The target is endoribonuclease YbeY from a Gammaproteobacteria bacterium.

Target sequence: MIKSYLINNVKNEYIPDNALFNEWLSSIEHSEDAEITIKIVTPNEMKNLNILYRDKDKISDTLAFPFDNLLIDKKIMLGDIAMCANKINLDSITFKKEKSDRWAHLLVHSTLHLLGYTHDNKIDQEYMEKKEIDILKKFNIFNPYEI

Starting binder sequence: NRRRRRRRRIRRLMDELEDLIEMVEADEDRGSKRTRQLLIHLNFLYATLSSMYDDADDDDDDDDDEDEEYYIEITEKQIKELRKQVRKL

This is the structural model for those sequences.
């Protein structure tokens, strides 16, 4: 089972609580106990992460940082996810999506990346997108790739 | 007291992360995929602890968050394992 640890110092934004993150993560099949860390970041923090570690000057909605073979107390530490609440919430308004739905999609997407799913070719992309659609459907969230 | 003890523990872990970051940055293979992933992870841990360290100054009667204490404990164990990985570079 995959569980999250949430670190949030951002205020005045919609942000799901850790219980909701864990509910969404519970639908991702994983045979071993695993953990991710979710840090809610400001736009400036996200911009700095992109500059320093991706060599890009932009504000992403999420960044995923996988760990390589890190096992602590019989749990797999999958990695870290940085989520920019301001960007996510603004994009949900722009795309006319429920904020919670967009948060769920981005969390599931980032977690699948930590599990090794890729977009490197059309077959892998379609497979990953199908998994996301099936997972989100369990929460009555419409296919985010439609339209 | 408990607040001062937590703050010293966080500072010590941040110091250990600084040492590991310097070791990885000094490595001749620092541009490799593995080395870059190590640096990202080490810096993410450092930034997270730094945020907790700064917040520890805000309130004397800090309501201990079981999740925060858990993170500190797990981070200490991660640092120990990561040190082994850095030594193998």
């Amino acid at each position: 089972m995959i569980k999250s640890y949430l670190i949030n110092n951002v205020k005045n934004e919609y942000i799901p609580d850790n219980a909701l993150f864990n509910e969404w993560l519970s639908s991702i099949e994983h045979s071993e106990d695993a953990e991710i860390t979710i840090k809610i970041v400001t736009p400036n923090e996200m911009k700095n992460l992109n500059i320093l570690y991706r060599d890009k000057d932009k504000i992403s909605d999420t960044l995923a940082f996988p760990f390589d073979n890190l096992l602590i107390d019989k749990k797999i530490m999958l990695g870290d996810i940085a989520m920019c609440a301001n960007k996510i919430n603004l994009d949900s308004i722009t795309f006319k999506k429920e904020k919670s739905d967009r948060w769920a999609h981005l969390l599931v997407h980032s977690t699948l990346h930590l599990l090794g799913y890729t977009h490197d070719n059309k077959i892998d992309q379609e497979y990953m997108e199908k998994k996301e659609i099936d997972i989100l459907k369990k929460f009555n969230i419409f296919n985010p790739y439609e339209i | 007291n408990r607040r001062r003890r937590r703050r010293r523990r966080i500072r010590r872990l941040m110091d250990e992360l600084e040492d590991l970051i310097e070791m990885v940055e000094a490595d001749e293979d620092r541009g490799s995929k593995r080395t870059r992933q190590l640096l990202i992870h080490l810096n993410f841990l450092y930034a997270t602890l730094s945020s907790m360290y700064d917040d520890a100054d805000d309130d004397d009667d800090d309501d201990d968050d079981e999740d925060e204490e858990y993170y500190i404990e797990i981070t200490e164990k991660q640092i120990k394992e990561l040190r082994k990985q850095v030594r193998k570079l």

All structures and effects on binding described here are computed predictions, not measurements.

## Trial 1: I40A

I40A ranks far better than the starting design and becomes the running best. In the binder's second helix, Ile40 rests against target Tyr53 and Phe65; alanine keeps both and adds target Leu52. Binder His41 now reaches target Phe65 and binder Asn43 reaches target Leu52, although binder Lys77 loses its salt bridge to target Asp73. The smaller side chain probably lets the helix settle closer to this hydrophobic patch.

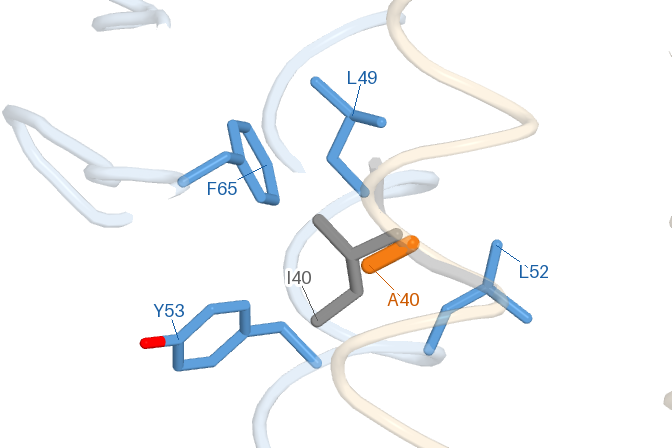
I40A near target Leu49, Leu52, Tyr53 and Phe65, with the old binder overlaid on the new pose (old side chain gray, new orange, target residues blue). Only one of the repeated predictions is pictured each time, with dashes for its possible hydrogen bonds; the text goes by what most predictions agree on, which may be fewer bonds.

## Trial 2: H41L + K77I + Q78L

Predicted binding is weaker with H41L + K77I + Q78L than with the running best. Binder His41 lies against target Phe65 and Phe67 and hydrogen-bonds to target Asp80; leucine touches both rings but cannot make that bond. In the binder's third helix, Ile77 retains target Ile72, and Leu78 retains target Phe67 and Leu70. The lost bond is a likely cause, though the mutations are not separated here.

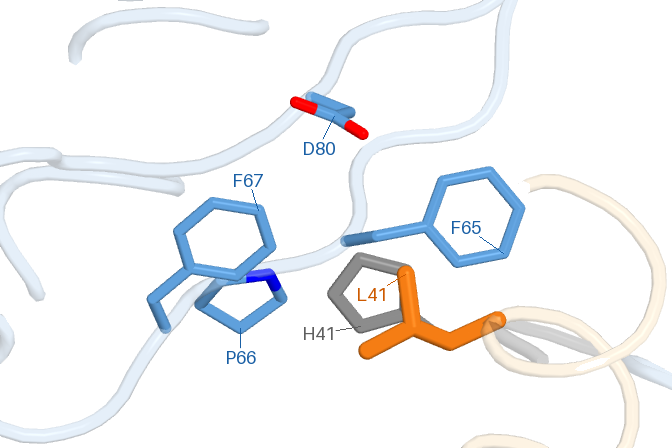
H41L with target Phe65, Pro66, Phe67 and Asp80.

## Trial 3: K77L

K77L leaves the ranking essentially unchanged, so binder Lys77 stays. Both side chains touch target Ile72. Lysine's hydrocarbon stem apparently serves this loop contact as well as leucine does.

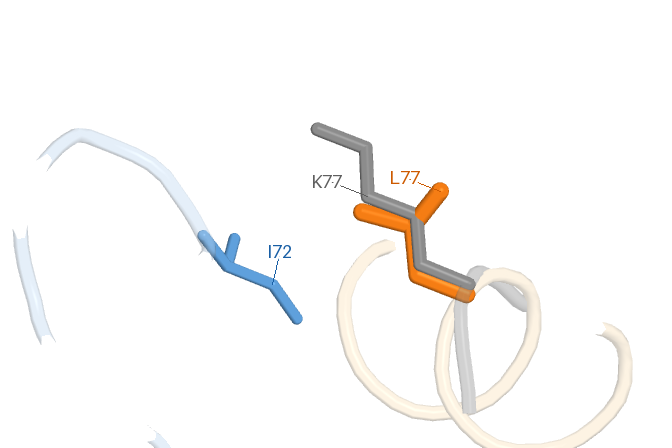
K77L beside target Ile72.

## Trial 4: R36K + H41L + K77I

R36K + H41L + K77I ranks far worse. Binder Arg36 leans on target Asp55, whereas the shorter lysine only grazes Asp55 and Tyr53. Binder Leu41 again lacks the bond to target Asp80, while binder Ile77 keeps target Ile72. Binder Gln37 also loses its hydrogen bond to target Tyr53, and binder Leu39 and Ile74 leave target Leu52 and Met77, respectively. The steeper fall than in trial 2 casts suspicion on R36K without isolating it.

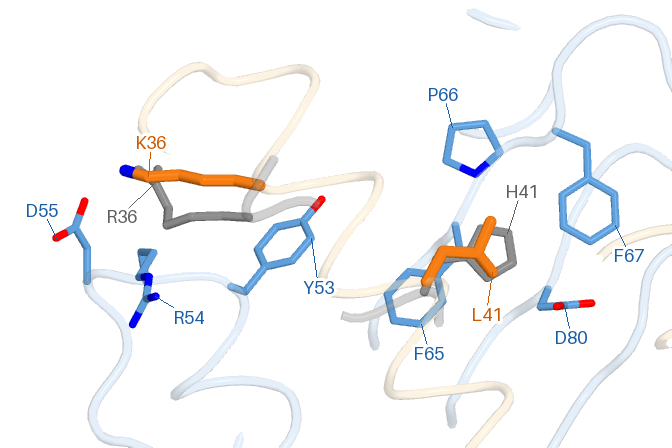
H41L and R36K near target Tyr53, Asp55, Phe65, Phe67 and Asp80.

## Trial 5: H41K

With H41K alone, predicted binding weakens. The binder's lysine keeps target Phe65 and hydrogen-bonds to the backbone of target Pro66, but gives up Phe67 and Asp80. A flexible, positive side chain seems a poor substitute for a ring that can both lie against aromatics and bond to the aspartate.

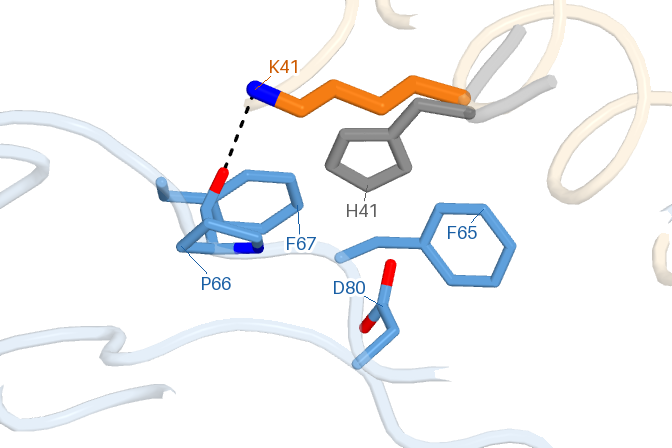
H41K with target Phe65, Pro66, Phe67 and Asp80.

## Trial 6: T48S + Y70M + Q78M

T48S + Y70M + Q78M ranks worse. Binder Ser48 touches target Lys39 as threonine does. Binder Met70 meets target Tyr5 but cannot reproduce tyrosine's hydrogen bonds to target Glu35 and Lys75. Binder Met78 keeps target Phe67 and exchanges Leu70 for Thr37, Ile72 and Met77. The binder shifts, pulling its Gln37 and Leu39 away from target Tyr53 and Leu52. New contacts in one region may come at another's expense, but no single mutation can be blamed.

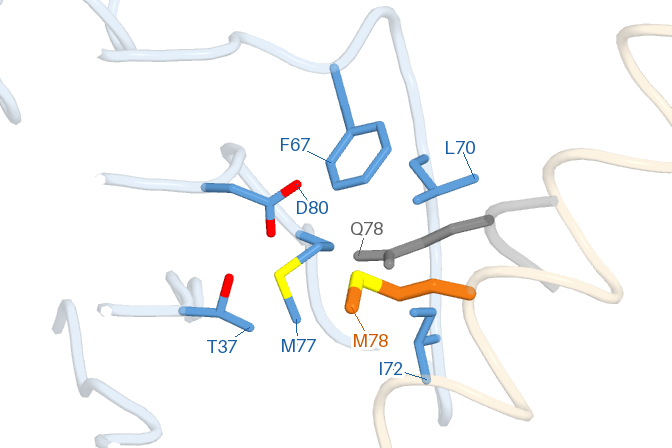
Q78M among target Thr37, Phe67, Leu70, Ile72 and Met77.

## Trial 7: A40G + T48L + K77R

A40G + T48L + K77R ranks about level with the running best and is not kept. Lacking alanine's methyl group, binder Gly40 only brushes target Leu49, Leu52, Tyr53 and Phe65. Binder Leu48 adds target Ile7 to its Lys39 contact, and binder Arg77 stays on target Ile72. Elsewhere, binder Ser51 gains a hydrogen bond to target Lys39, while binder Gln37 loses its bond to target Tyr53. Gains and losses may cancel.

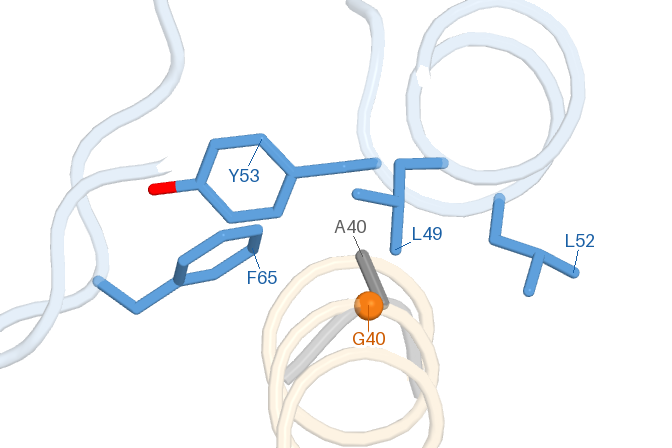
A40G facing target Leu49, Leu52, Tyr53 and Phe65.

## Trial 8: L82Y

L82Y makes no appreciable difference to predicted binding. Binder Leu82, in the third helix, has no consistent partner, and tyrosine only skims target Pro66. Binder Ile74 picks up target Phe67, but the new ring probably buries too little surface to matter.

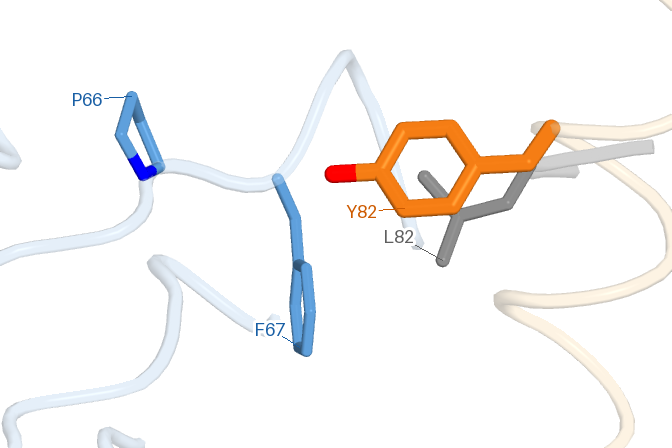
L82Y near target Pro66 and Phe67.

## Trial 9: N43E + F44K + Y71D

Predicted binding is far weaker for N43E + F44K + Y71D. In the running best, binder Asn43 touches target Leu52; binder Phe44 nestles among target Lys39, Leu49, Phe65, Asp80 and Ala82; and binder Tyr71 covers target Tyr5, Ile7 and Thr37. The variant cannot be placed reliably, so its contacts are unknown. Putting charges on these largely nonpolar surfaces is probably costly, especially in the Phe44 pocket, although each mutation's share is unresolved.

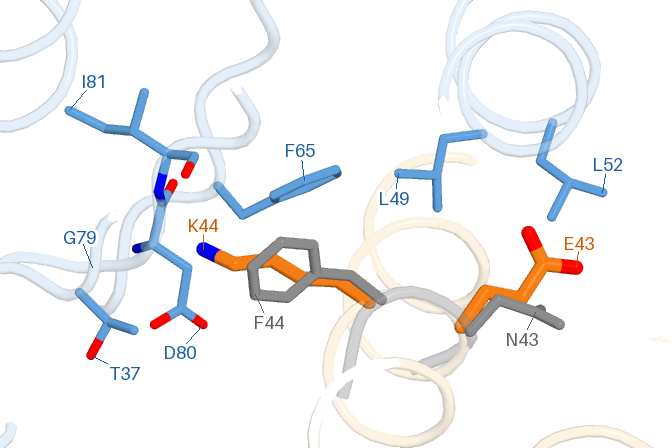
F44K and N43E overlaid on the earlier design's pose, near target Thr37, Leu49, Leu52, Phe65, Asp80 and Ile81.

## Trial 10: Y70L

The ranking holds steady with Y70L, which is not adopted. Binder Tyr70 hydrogen-bonds to target Glu35 and Lys75, while leucine finds no lasting partner. Binder Glu81 gains a contact with target Phe67. The tyrosine's bonds appear dispensable, perhaps because water can satisfy those charged target residues instead.

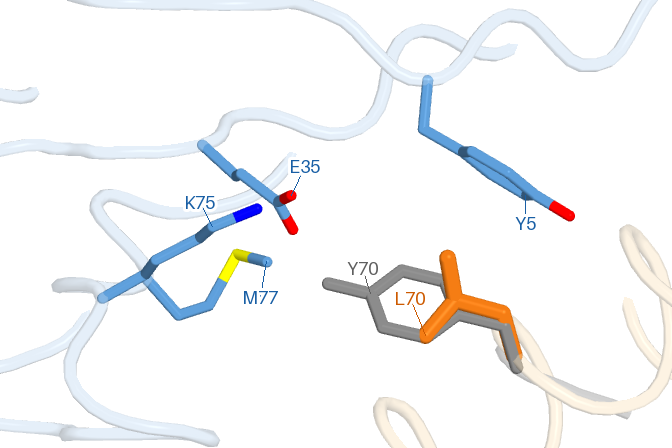
Y70L near target Tyr5, Glu35, Lys75 and Met77.

## Trial 11: A47V

A47V ranks neither better nor worse. Binder Ala47, in the second helix, hardly reaches target Lys39; valine contacts target Glu45, and binder Lys77 regains its salt bridge to target Asp73. The extra methyl groups seem to cover too little of the target to help, and alanine stays.

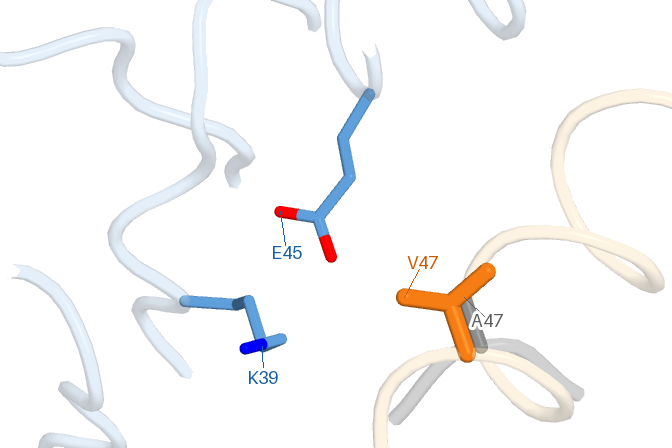
A47V beside target Lys39 and Glu45.

## Trial 12: H41L

On its own, H41L ranks worse. The binder's leucine retains target Phe65 but loses Phe67 and the hydrogen bond to Asp80, and binder Gln37 no longer bonds to target Tyr53. This mutation could therefore explain some of the decline in trials 2 and 4. Both leucine and lysine forfeit the Asp80 bond, suggesting that histidine's value lies partly there.

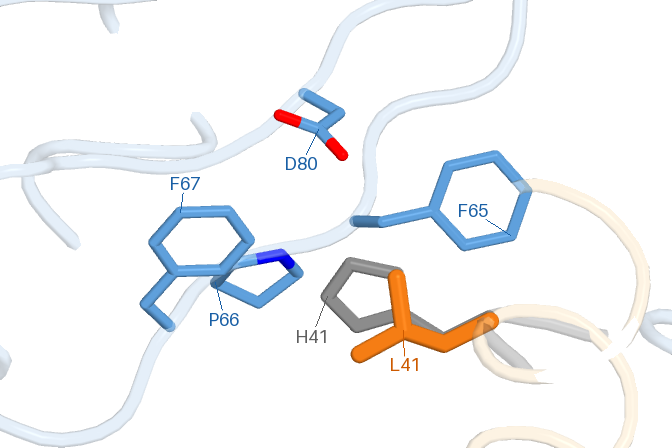
H41L alongside target Phe65, Pro66, Phe67 and Asp80.

## Trial 13: A47M

A47M gives stronger predicted binding and becomes the running best. Where binder Ala47 falls short, methionine stretches across target Lys39, Glu45 and Leu49. The salt bridge from binder Lys77 to target Asp73 returns, while binder Tyr71 and Ile74 lose target Thr37 and Met77, respectively. Valine restores the same bridge without benefit, so the likelier explanation is methionine's reach to Leu49 and the hydrocarbon stems of the charged residues.

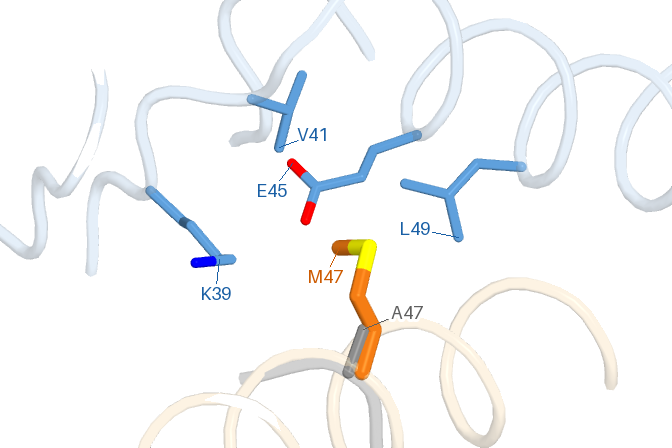
A47M with target Lys39, Val41, Glu45 and Leu49.

## Trial 14: N43I + I74S + E81F

N43I + I74S + E81F ranks worse than the new running best. Binder Ile43 keeps target Leu52, but binder Ser74 scarcely reaches target Ile72, which isoleucine covers. Binder Phe81 retains target Leu70 and loses Phe67. The second helix's contacts also change: binder Ala40 leaves target Leu52, and binder Phe44 trades target Leu49 for Thr37 and Ile81. Lost hydrophobic contact at position 74 is one plausible cause among several.

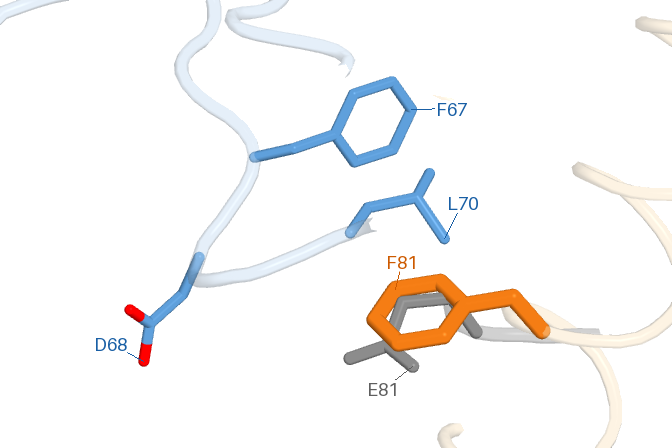
E81F near target Phe67, Asp68 and Leu70.

## Trial 15: R12Q

Predicted binding is practically unaffected by R12Q, and arginine stays. Neither side chain at this position in the binder's first helix engages the target consistently, which probably explains why the charge matters so little.

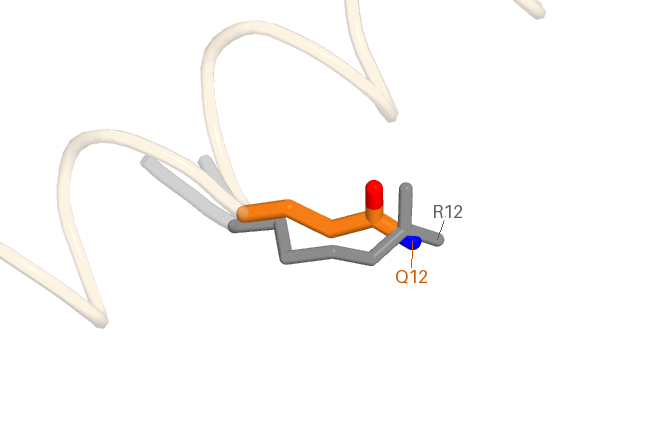
R12Q, with no target residue close enough to be drawn.

## Trial 16: Q37M

Q37M ranks on a par with the running best and is set aside. Binder Gln37 both touches and hydrogen-bonds to target Tyr53; methionine keeps the contact, drops the bond and adds target Pro66. Nonpolar contact may make up for the bond, or the bond may contribute little.

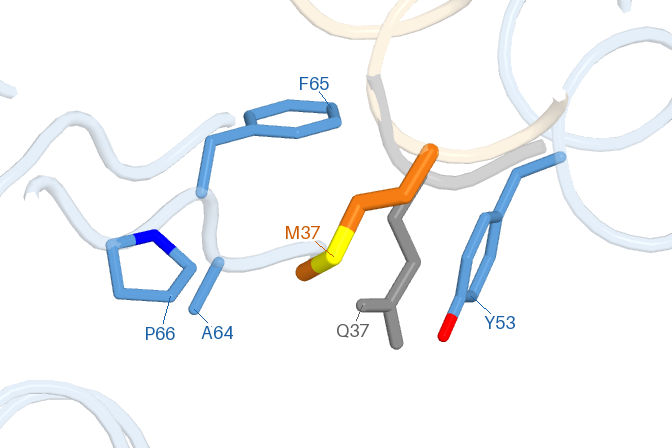
Q37M with target Tyr53, Ala64, Phe65 and Pro66.

## Trial 17: E22R + S51D + Y71L

E22R + S51D + Y71L ranks better, and all three mutations are kept. Binder position 22, in the first helix, has no regular target partner before or after. Binder Ser51 only grazes target Asn9 and Lys39, whereas aspartate hydrogen-bonds to Asn9 and forms a salt bridge with Lys39, despite the like charge of target Glu45 nearby. Binder Leu71 preserves tyrosine's contacts with target Tyr5 and Ile7. Binder Gln78 gains a hydrogen bond to target Asp80, while binder Thr48 leaves target Lys39. The aspartate offers the clearest rationale, but it is not tested alone.

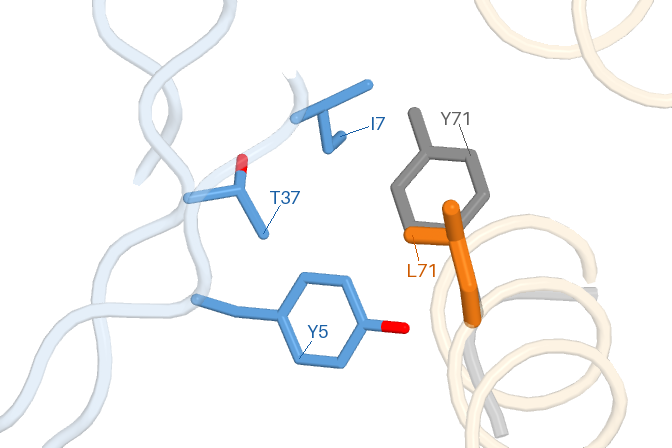
Y71L beside target Tyr5, Ile7 and Thr37.

## What the target wants

The best design overall carries E22R + I40A + A47M + S51D + Y71L. It ranks far better than the start, and its interface is predicted with confidence.

Final binder sequence: NRRRRRRRRIRRLMDELEDLIRMVEADEDRGSKRTRQLLAHLNFLYMTLSDMYDDADDDDDDDDDEDEEYLIEITEKQIKELRKQVRKL

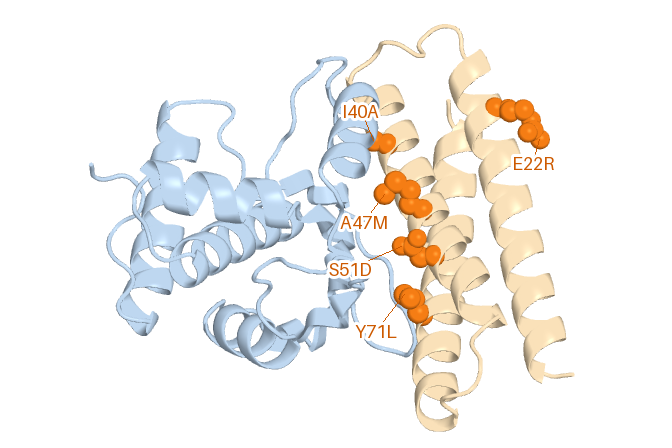
The whole final complex, with the target pale blue, the binder pale orange and side chains that differ from the start as orange spheres.

The predictions favor a close-fitting second helix on the binder. Single mutations give the firmest guidance: small alanine at position 40 against target Leu52, Tyr53 and Phe65; histidine at 41 beside target Phe65, Phe67 and Asp80; and long, flexible methionine at 47 reaching target Glu45 and Leu49.

Combined mutations suggest, less certainly, keeping binder Phe44 in its largely hydrophobic pocket, binder Arg36 by target Tyr53, and binder Asp51 paired with target Asn9 and Lys39. On the third helix, they favor nonpolar side chains at binder position 71, over target Tyr5 and Ile7, and at 74, against target Ile72. Binder positions 12, 37, 70, 77 and 82 tolerate the single substitutions tried.

The modelled results argue against isoleucine's bulk at binder position 40, leucine or lysine at 41 and, more tentatively, charges at 44 and 71. Added hydrophobicity alone is not enough: it appears to help where it reaches uncovered target surface without sacrificing a useful polar contact.